Researcher: The target is the PTS system mannitol-specific IIC component from Bacillota, possibly just one domain of it: MKGKKIEKKISKIVVACDAGMGSSAMGASTLKNKLKQAGVDVEVVNTAIDQIPGDADLVITHESLAQRAKSHAPKAEHISIKNFIGSPVYDELVERLSK
The starting antibody Fv, numbered sequentially along each chain, is: VH: QVQLTESGPGLVAPSQSLSITCTVSGFSLTSSSVHWVRQPPGKGLEWLVVIESDGNTFYNSALKSRLSISKDNSKSQVFLKMNSLQTDDTAMYYCARLPSFDYWGQGTTLTVSS VL: DIELTQSPATLSVTPGDSVSLSCRASQSIHIALHWYQQKSHESPRLLIKYASTLASGIPSRFSGSGSGTDFTLSINSVETEDFGMYFCQQGYDYPFTFGGGTKLEIK

Predicted structure:
Amino acid sequence: MKGKKIEKKISKIVVACDAGMGSSAMGASTLKNKLKQAGVDVEVVNTAIDQIPGDADLVITHESLAQRAKSHAPKAEHISIKNFIGSPVYDELVERLSK
Amino acid sequence: QVQLTESGPGLVAPSQSLSITCTVSGFSLTSSSVHWVRQPPGKGLEWLVVIESDGNTFYNSALKSRLSISKDNSKSQVFLKMNSLQTDDTAMYYCARLPSFDYWGQGTTLTVSS
Amino acid sequence: DIELTQSPATLSVTPGDSVSLSCRASQSIHIALHWYQQKSHESPRLLIKYASTLASGIPSRFSGSGSGTDFTLSINSVETEDFGMYFCQQGYDYPFTFGGGTKLEIK
């Protein structure tokens, strides 16, 4: 069997929506707090889609904005969700990024 | 080492309530979610509810009116209550850690019978 | 609710065979797909998390692949202790859901 591909380290997560406010900002705060409690050192920011930084490793967006987000950050990993409030994505990312 | 252990009443009459406790060790309830999953005899697995590290809770909508979950972080205990039990609630009840269910308890059997 | 369809329902094999089990989601779930083994009268055991990551203590003959809607659990050279039930589970959206299972049995 060939060796496994080395997974890219996730250093920066962006939670993005059209305006970078409202429930996406609450989602970013939720993820940031959970990562801190788990001792995981990953940067989390909330932005508008047009302002997603070029060094974003993972982008979380609402499903309706997924294509725009992928166009703006084509090299990042993308997760599209139905709701920023009450999504399991935050717990799953904490588990995935924990050592 | 991570462990989860369920404890419950075993046998309950219809229309009564289930109360079961998941006692955890080897990890903190403030850093990990705990889920409840059940399995009727000879059947598949059904997710019931989660309590997340920050205390937020989310329920299987099919059962939401009958379920409640809570925890005591300092005692490392998670509590599940289910009201209005029927015979088809007979199942093995498990608690499991994290969204991937990386550790499961051994389960506790609930039989709902007259 | 996101439905997971596992196929086949039963897979009859001889030890040493290599097999693949399928789990198909009713919508994209990215990589939020986990695989479990369950033997008679036991709790489920995590095999693969996040589609392809081998869980701690699981033999390397188990592997997972896929993303989006189509996922595969592969067992390279089935051993006698591998017979039992296999379930997939999605963690992408609440409520979490399980597939109906695949029974791996001796031919």

Modeller: All structures and effects on binding here are computed, with nothing measured in an assay.

Researcher: What does heavy D54I do in CDR-H2?

Modeller: It is predicted to weaken binding greatly. The aspartate forms a salt bridge with the target's helical K34, while the variant has no reliable pose. Isoleucine cannot pair with that charge, which may explain the loss.

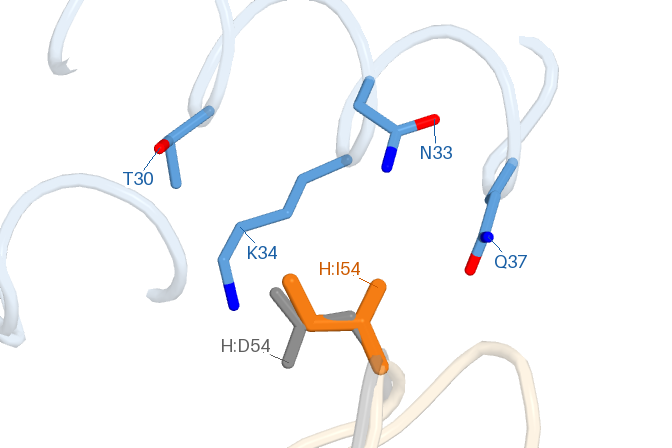
Heavy D54I near target K34 and Q37, with the old side chain gray, the new one orange and target residues blue. Each close-up shows one of several predicted models, with close polar atoms joined by dashes; the text goes by what most predictions agree on, which may be fewer bonds.

Researcher: And heavy P99R in CDR-H3?

Modeller: The modelled interaction gets much weaker. Proline rests against target E92 and E95, and with arginine the complex becomes uncertain. A positive charge looks suited to this acidic helix, but the long side chain may not fit.

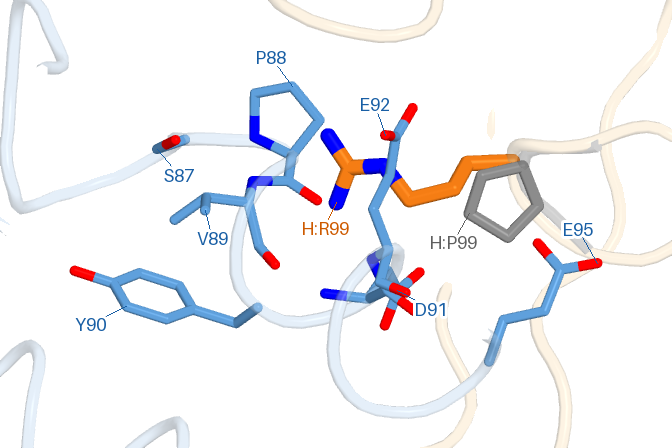
Heavy P99R overlaid on the earlier pose, near target D91, E92 and E95.

Researcher: How does light D93Y in CDR-L3 fare?

Modeller: It is a far poorer predicted binder, with no dependable placement. The aspartate lies against K82 in a target loop, so tyrosine plausibly sacrifices a helpful charge while adding bulk.

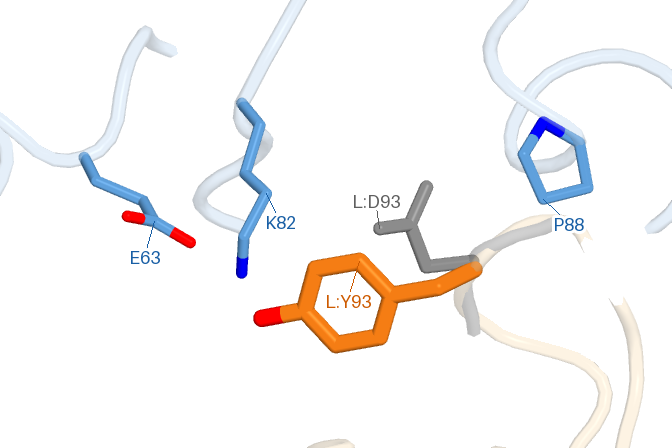
Light D93Y overlaid on the earlier pose, near target E63, K82 and P88.

Researcher: What about heavy P99V?

Modeller: This is predicted to boost binding greatly, and it becomes the current lead. Proline's contacts with target E92 and E95 give way to valine touching target D91 and making a backbone hydrogen bond to E95. Valine has the backbone NH that proline lacks and, unlike arginine, is compact, which may explain the gain. It comes even though heavy S33 loses its hydrogen bond to target D91 and heavy D54 its salt bridge to target K34.

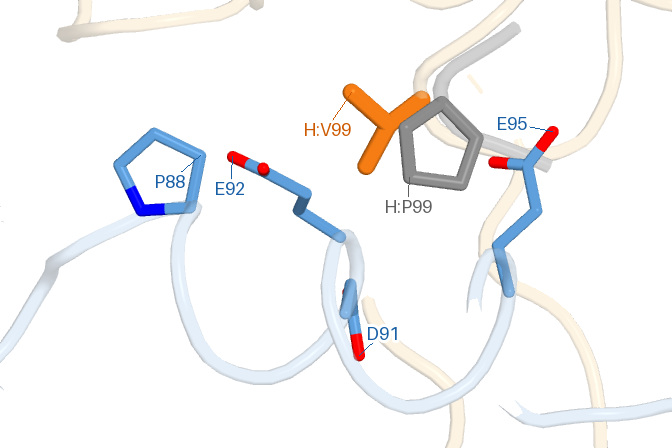
Heavy P99V beside target P88, D91, E92 and E95.

Researcher: With that valine in place, what does heavy S53N/F58G do in CDR-H2?

Modeller: The predicted effect is strongly negative, and the pose is unresolved. In the current lead, S53 grazes target K34 and F58 covers target G86. Losing a ring that lies over a glycine could be costly, but the mutations are not separated.

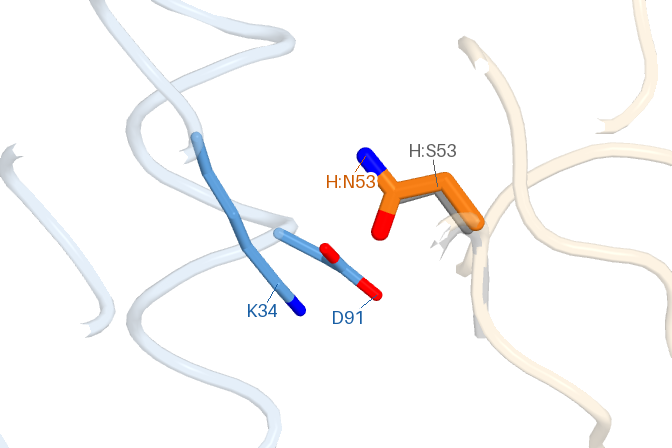
Heavy S53N overlaid on the earlier pose, near target K34 and D91.

Researcher: And heavy E52D/light D93N?

Modeller: Predicted binding diminishes sharply, leaving no trustworthy pose. Heavy E52 forms a salt bridge with target K34, which a shorter aspartate might not reach. Asparagine at light 93 also removes the charge beside target K82. Either change could be responsible.

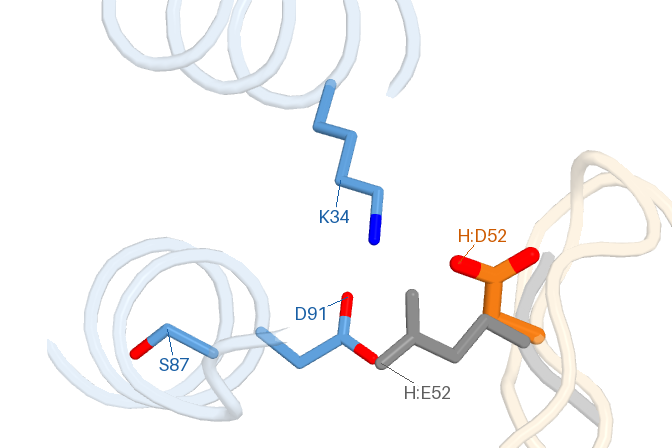
Heavy E52D overlaid on the earlier pose, near target K34, S87 and D91.

Researcher: What happens with heavy L98Y/V99E in CDR-H3?

Modeller: The modelled interaction gets far weaker. L98 leans on target E95, and V99 meets target D91 and E95, but the variant has no settled position. Glutamate may be repelled by these acids, and tyrosine may crowd the helix.

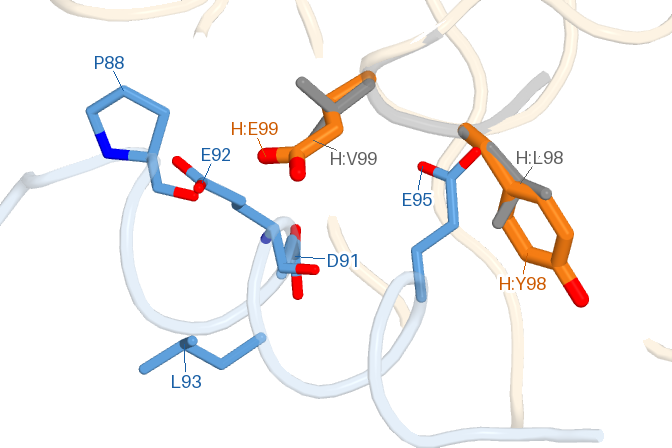
Heavy L98Y/V99E overlaid on the earlier pose, near target D91, E92 and E95.

Researcher: What is the result for light G91Q in CDR-L3?

Modeller: A much poorer predicted binder. Glycine only skims target P88, and with glutamine no convincing complex emerges. I infer that there is too little room for a long side chain.

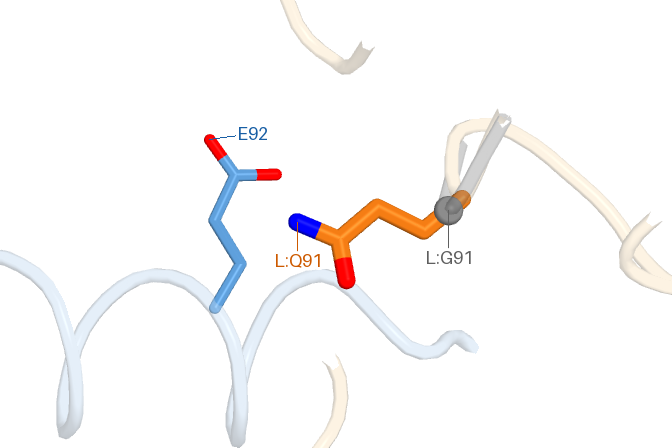
Light G91Q overlaid on the earlier pose, near target E92.

Researcher: And heavy F101L/light G91S, in the two CDR3 loops?

Modeller: The pair is predicted to strengthen binding, and both mutations join the current lead. Neither residue at heavy 101 contacts the target consistently, and serine skims target P88 as glycine does. Elsewhere, heavy V99 gains contact with target E92, while heavy D102 comes near the like-charged target E95. The loops may settle differently, but the contacts do not clearly explain the gain or credit either mutation.

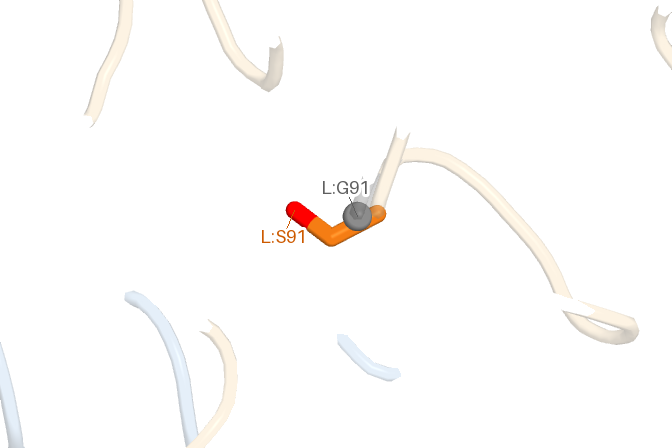
Light G91S, with no target residue close enough to be drawn.

Researcher: From there, what does light A32S do in CDR-L1?

Modeller: Predicted binding is essentially unchanged, so alanine stays. It just brushes target E92, whereas serine makes a hydrogen bond to it. Heavy V99 loses its contact with that same glutamate, so the two effects may cancel.

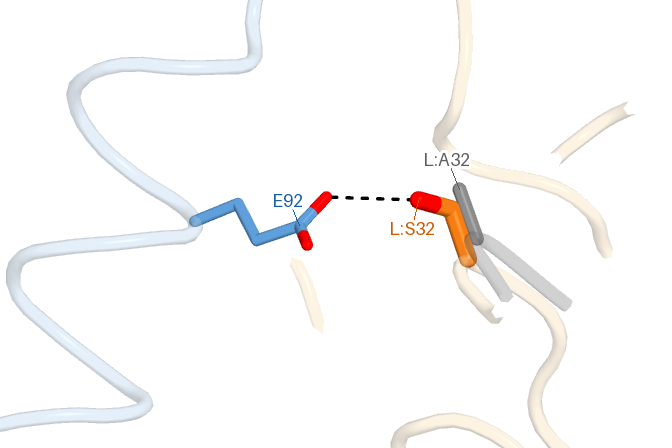
Light A32S beside target E92.

Researcher: How about heavy E52Y/D54E?

Modeller: The predicted effect is about neutral, and the current lead stands. Tyrosine gives up E52's salt bridge to target K34, but rests against target D91 without the charge repulsion. E54 keeps the bridge to K34 that D54 makes again in the current lead, so one acid here may suffice.

Light I31 also gains contact with target R96, and light Y94 a hydrogen bond to the target's G86 backbone. Heavy V99 loses touch with target D91 and E92, and heavy D102 is no longer close to target E95. The exchanges appear to balance.

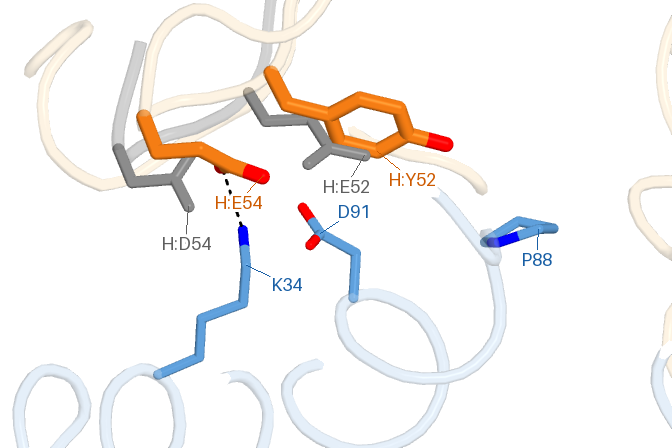
Heavy E52Y/D54E beside target K34, P88 and D91.

Researcher: What does light A32L/Y94G give?

Modeller: It is predicted to diminish binding severely, with no credible pose. Y94 in CDR-L3 lies across target G86 and P88, a surface that glycine cannot cover. Leucine may also be too large where A32 brushes target E92.

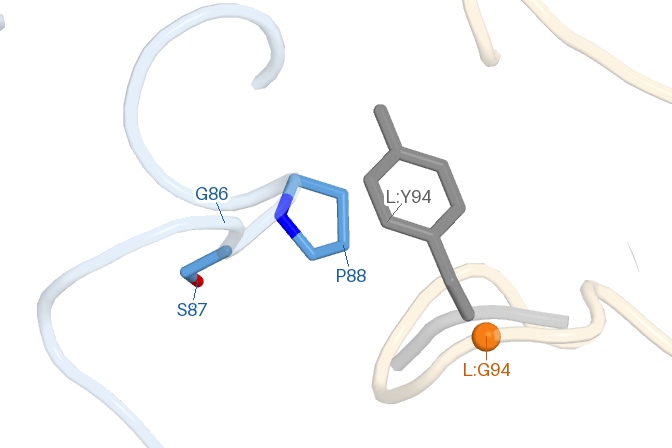
Light Y94G overlaid on the earlier pose, near target G86, S87 and P88.

Researcher: And heavy D54Q/light Y94L?

Modeller: The modelled interaction is much weaker, and its geometry is uncertain. Glutamine cannot form D54's salt bridge with target K34, and leucine lacks Y94's flat face for target G86 and P88. Both are plausible costs, though their shares are unknown.

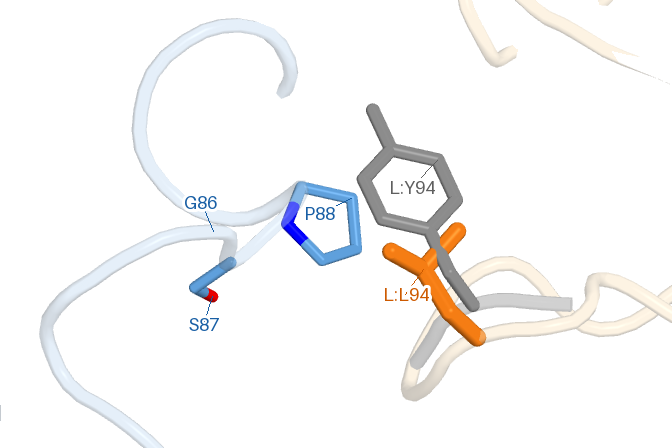
Light Y94L overlaid on the earlier pose, near target G86, S87 and P88.

Researcher: What about light D93T?

Modeller: It is a poorer predicted binder. Threonine touches target K82 as aspartate does, and light Y92 even gains contact with target I81. Since the tyrosine and asparagine variants also lose ground, the negative charge probably helps, although no salt bridge appears here.

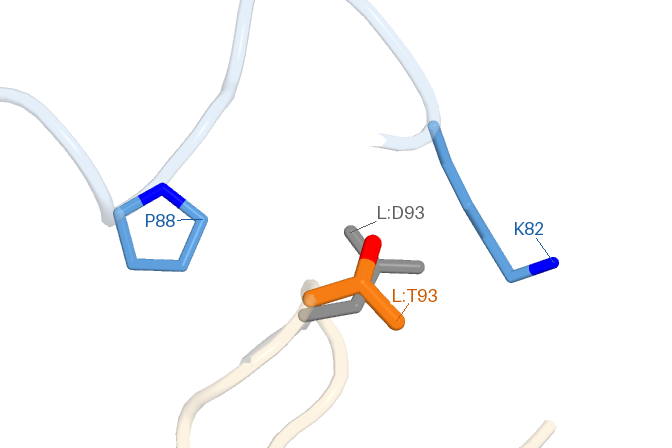
Light D93T beside target K82 and P88.

Researcher: How does heavy S100D/light Y92I come out?

Modeller: The predicted effect is heavily negative. Heavy S100 hydrogen-bonds to target E95 through its backbone and side chain, while aspartate, possibly repelled, holds no lasting contact. Light Y92 hydrogen-bonds to target E63 and the S80 backbone and lies along S80 and K82, whereas isoleucine merely grazes target S80 and P88.

Heavy V99's backbone bond and light Y50's contact with target E95 also go, as does light H30's contact with target I79. Both the helix and strand patches seem to loosen, so neither mutation can be singled out.

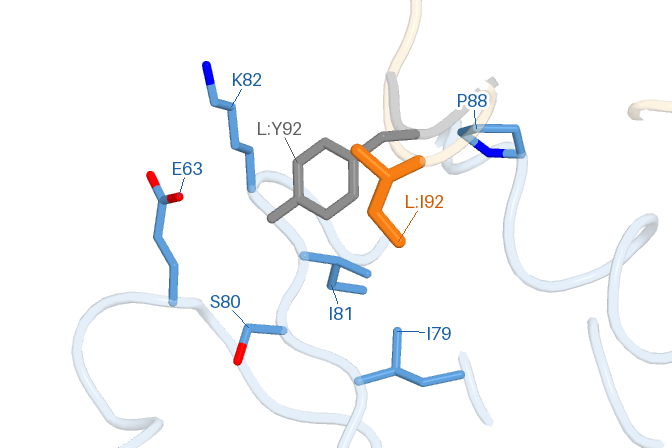
Light Y92I beside target E63, S80, K82 and P88.

Researcher: And light I31F/A32V in CDR-L1?

Modeller: This is predicted to weaken binding substantially. I31 lightly touches target E77 and R96, but phenylalanine finds no regular partner. Valine brushes target E92 as alanine does. Heavy E52 gains contact with target D91, yet light H30 stops resting on target E77 and I79, and light Y50 loses its hydrogen bond to target E95. The added bulk may displace these neighbours.

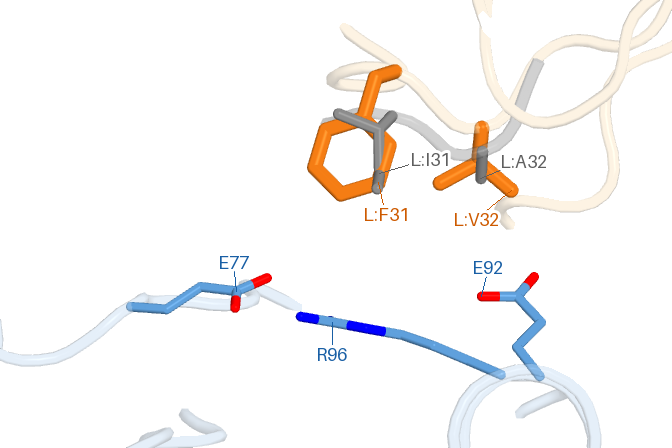
Light I31F/A32V beside target E77, E92 and R96.

Researcher: Which design is best overall?

Modeller: The one with heavy P99V/F101L/light G91S, a far better predicted binder than the start, with a confidently modelled interface: VH: QVQLTESGPGLVAPSQSLSITCTVSGFSLTSSSVHWVRQPPGKGLEWLVVIESDGNTFYNSALKSRLSISKDNSKSQVFLKMNSLQTDDTAMYYCARLVSLDYWGQGTTLTVSS VL: DIELTQSPATLSVTPGDSVSLSCRASQSIHIALHWYQQKSHESPRLLIKYASTLASGIPSRFSGSGSGTDFTLSINSVETEDFGMYFCQQSYDYPFTFGGGTKLEIK

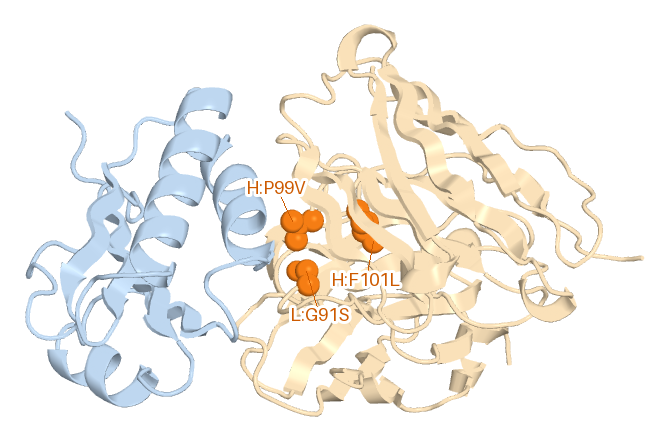
The final complex, with the target pale blue, the binder pale orange and side chains that differ from the start as orange spheres.

Researcher: What does this target want from a binder?

Modeller: Along the target's acidic helix at D91, E92 and E95, the predictions favor compact, uncharged residues that donate hydrogen bonds, namely heavy V99 and S100, supported by heavy L98 and light Y50. They favor aromatic rings over target G86 and P88, supplied by heavy F58 and light Y94 and F96. Light H30 and Y92 offer hydrogen-bonding rings to the target strand from E77 to S80. Acids suit the target's lysines, with heavy 54 facing K34, accompanied by heavy E52, and light D93 beside K82.

The predictions argue against charged residues at heavy 99, an acid at heavy 100, bulk at light 31, 32 and 91, and removing the rings at heavy 58 or light 92 and 94. Much of that advice rests on paired mutations, so it is less certain for any one position.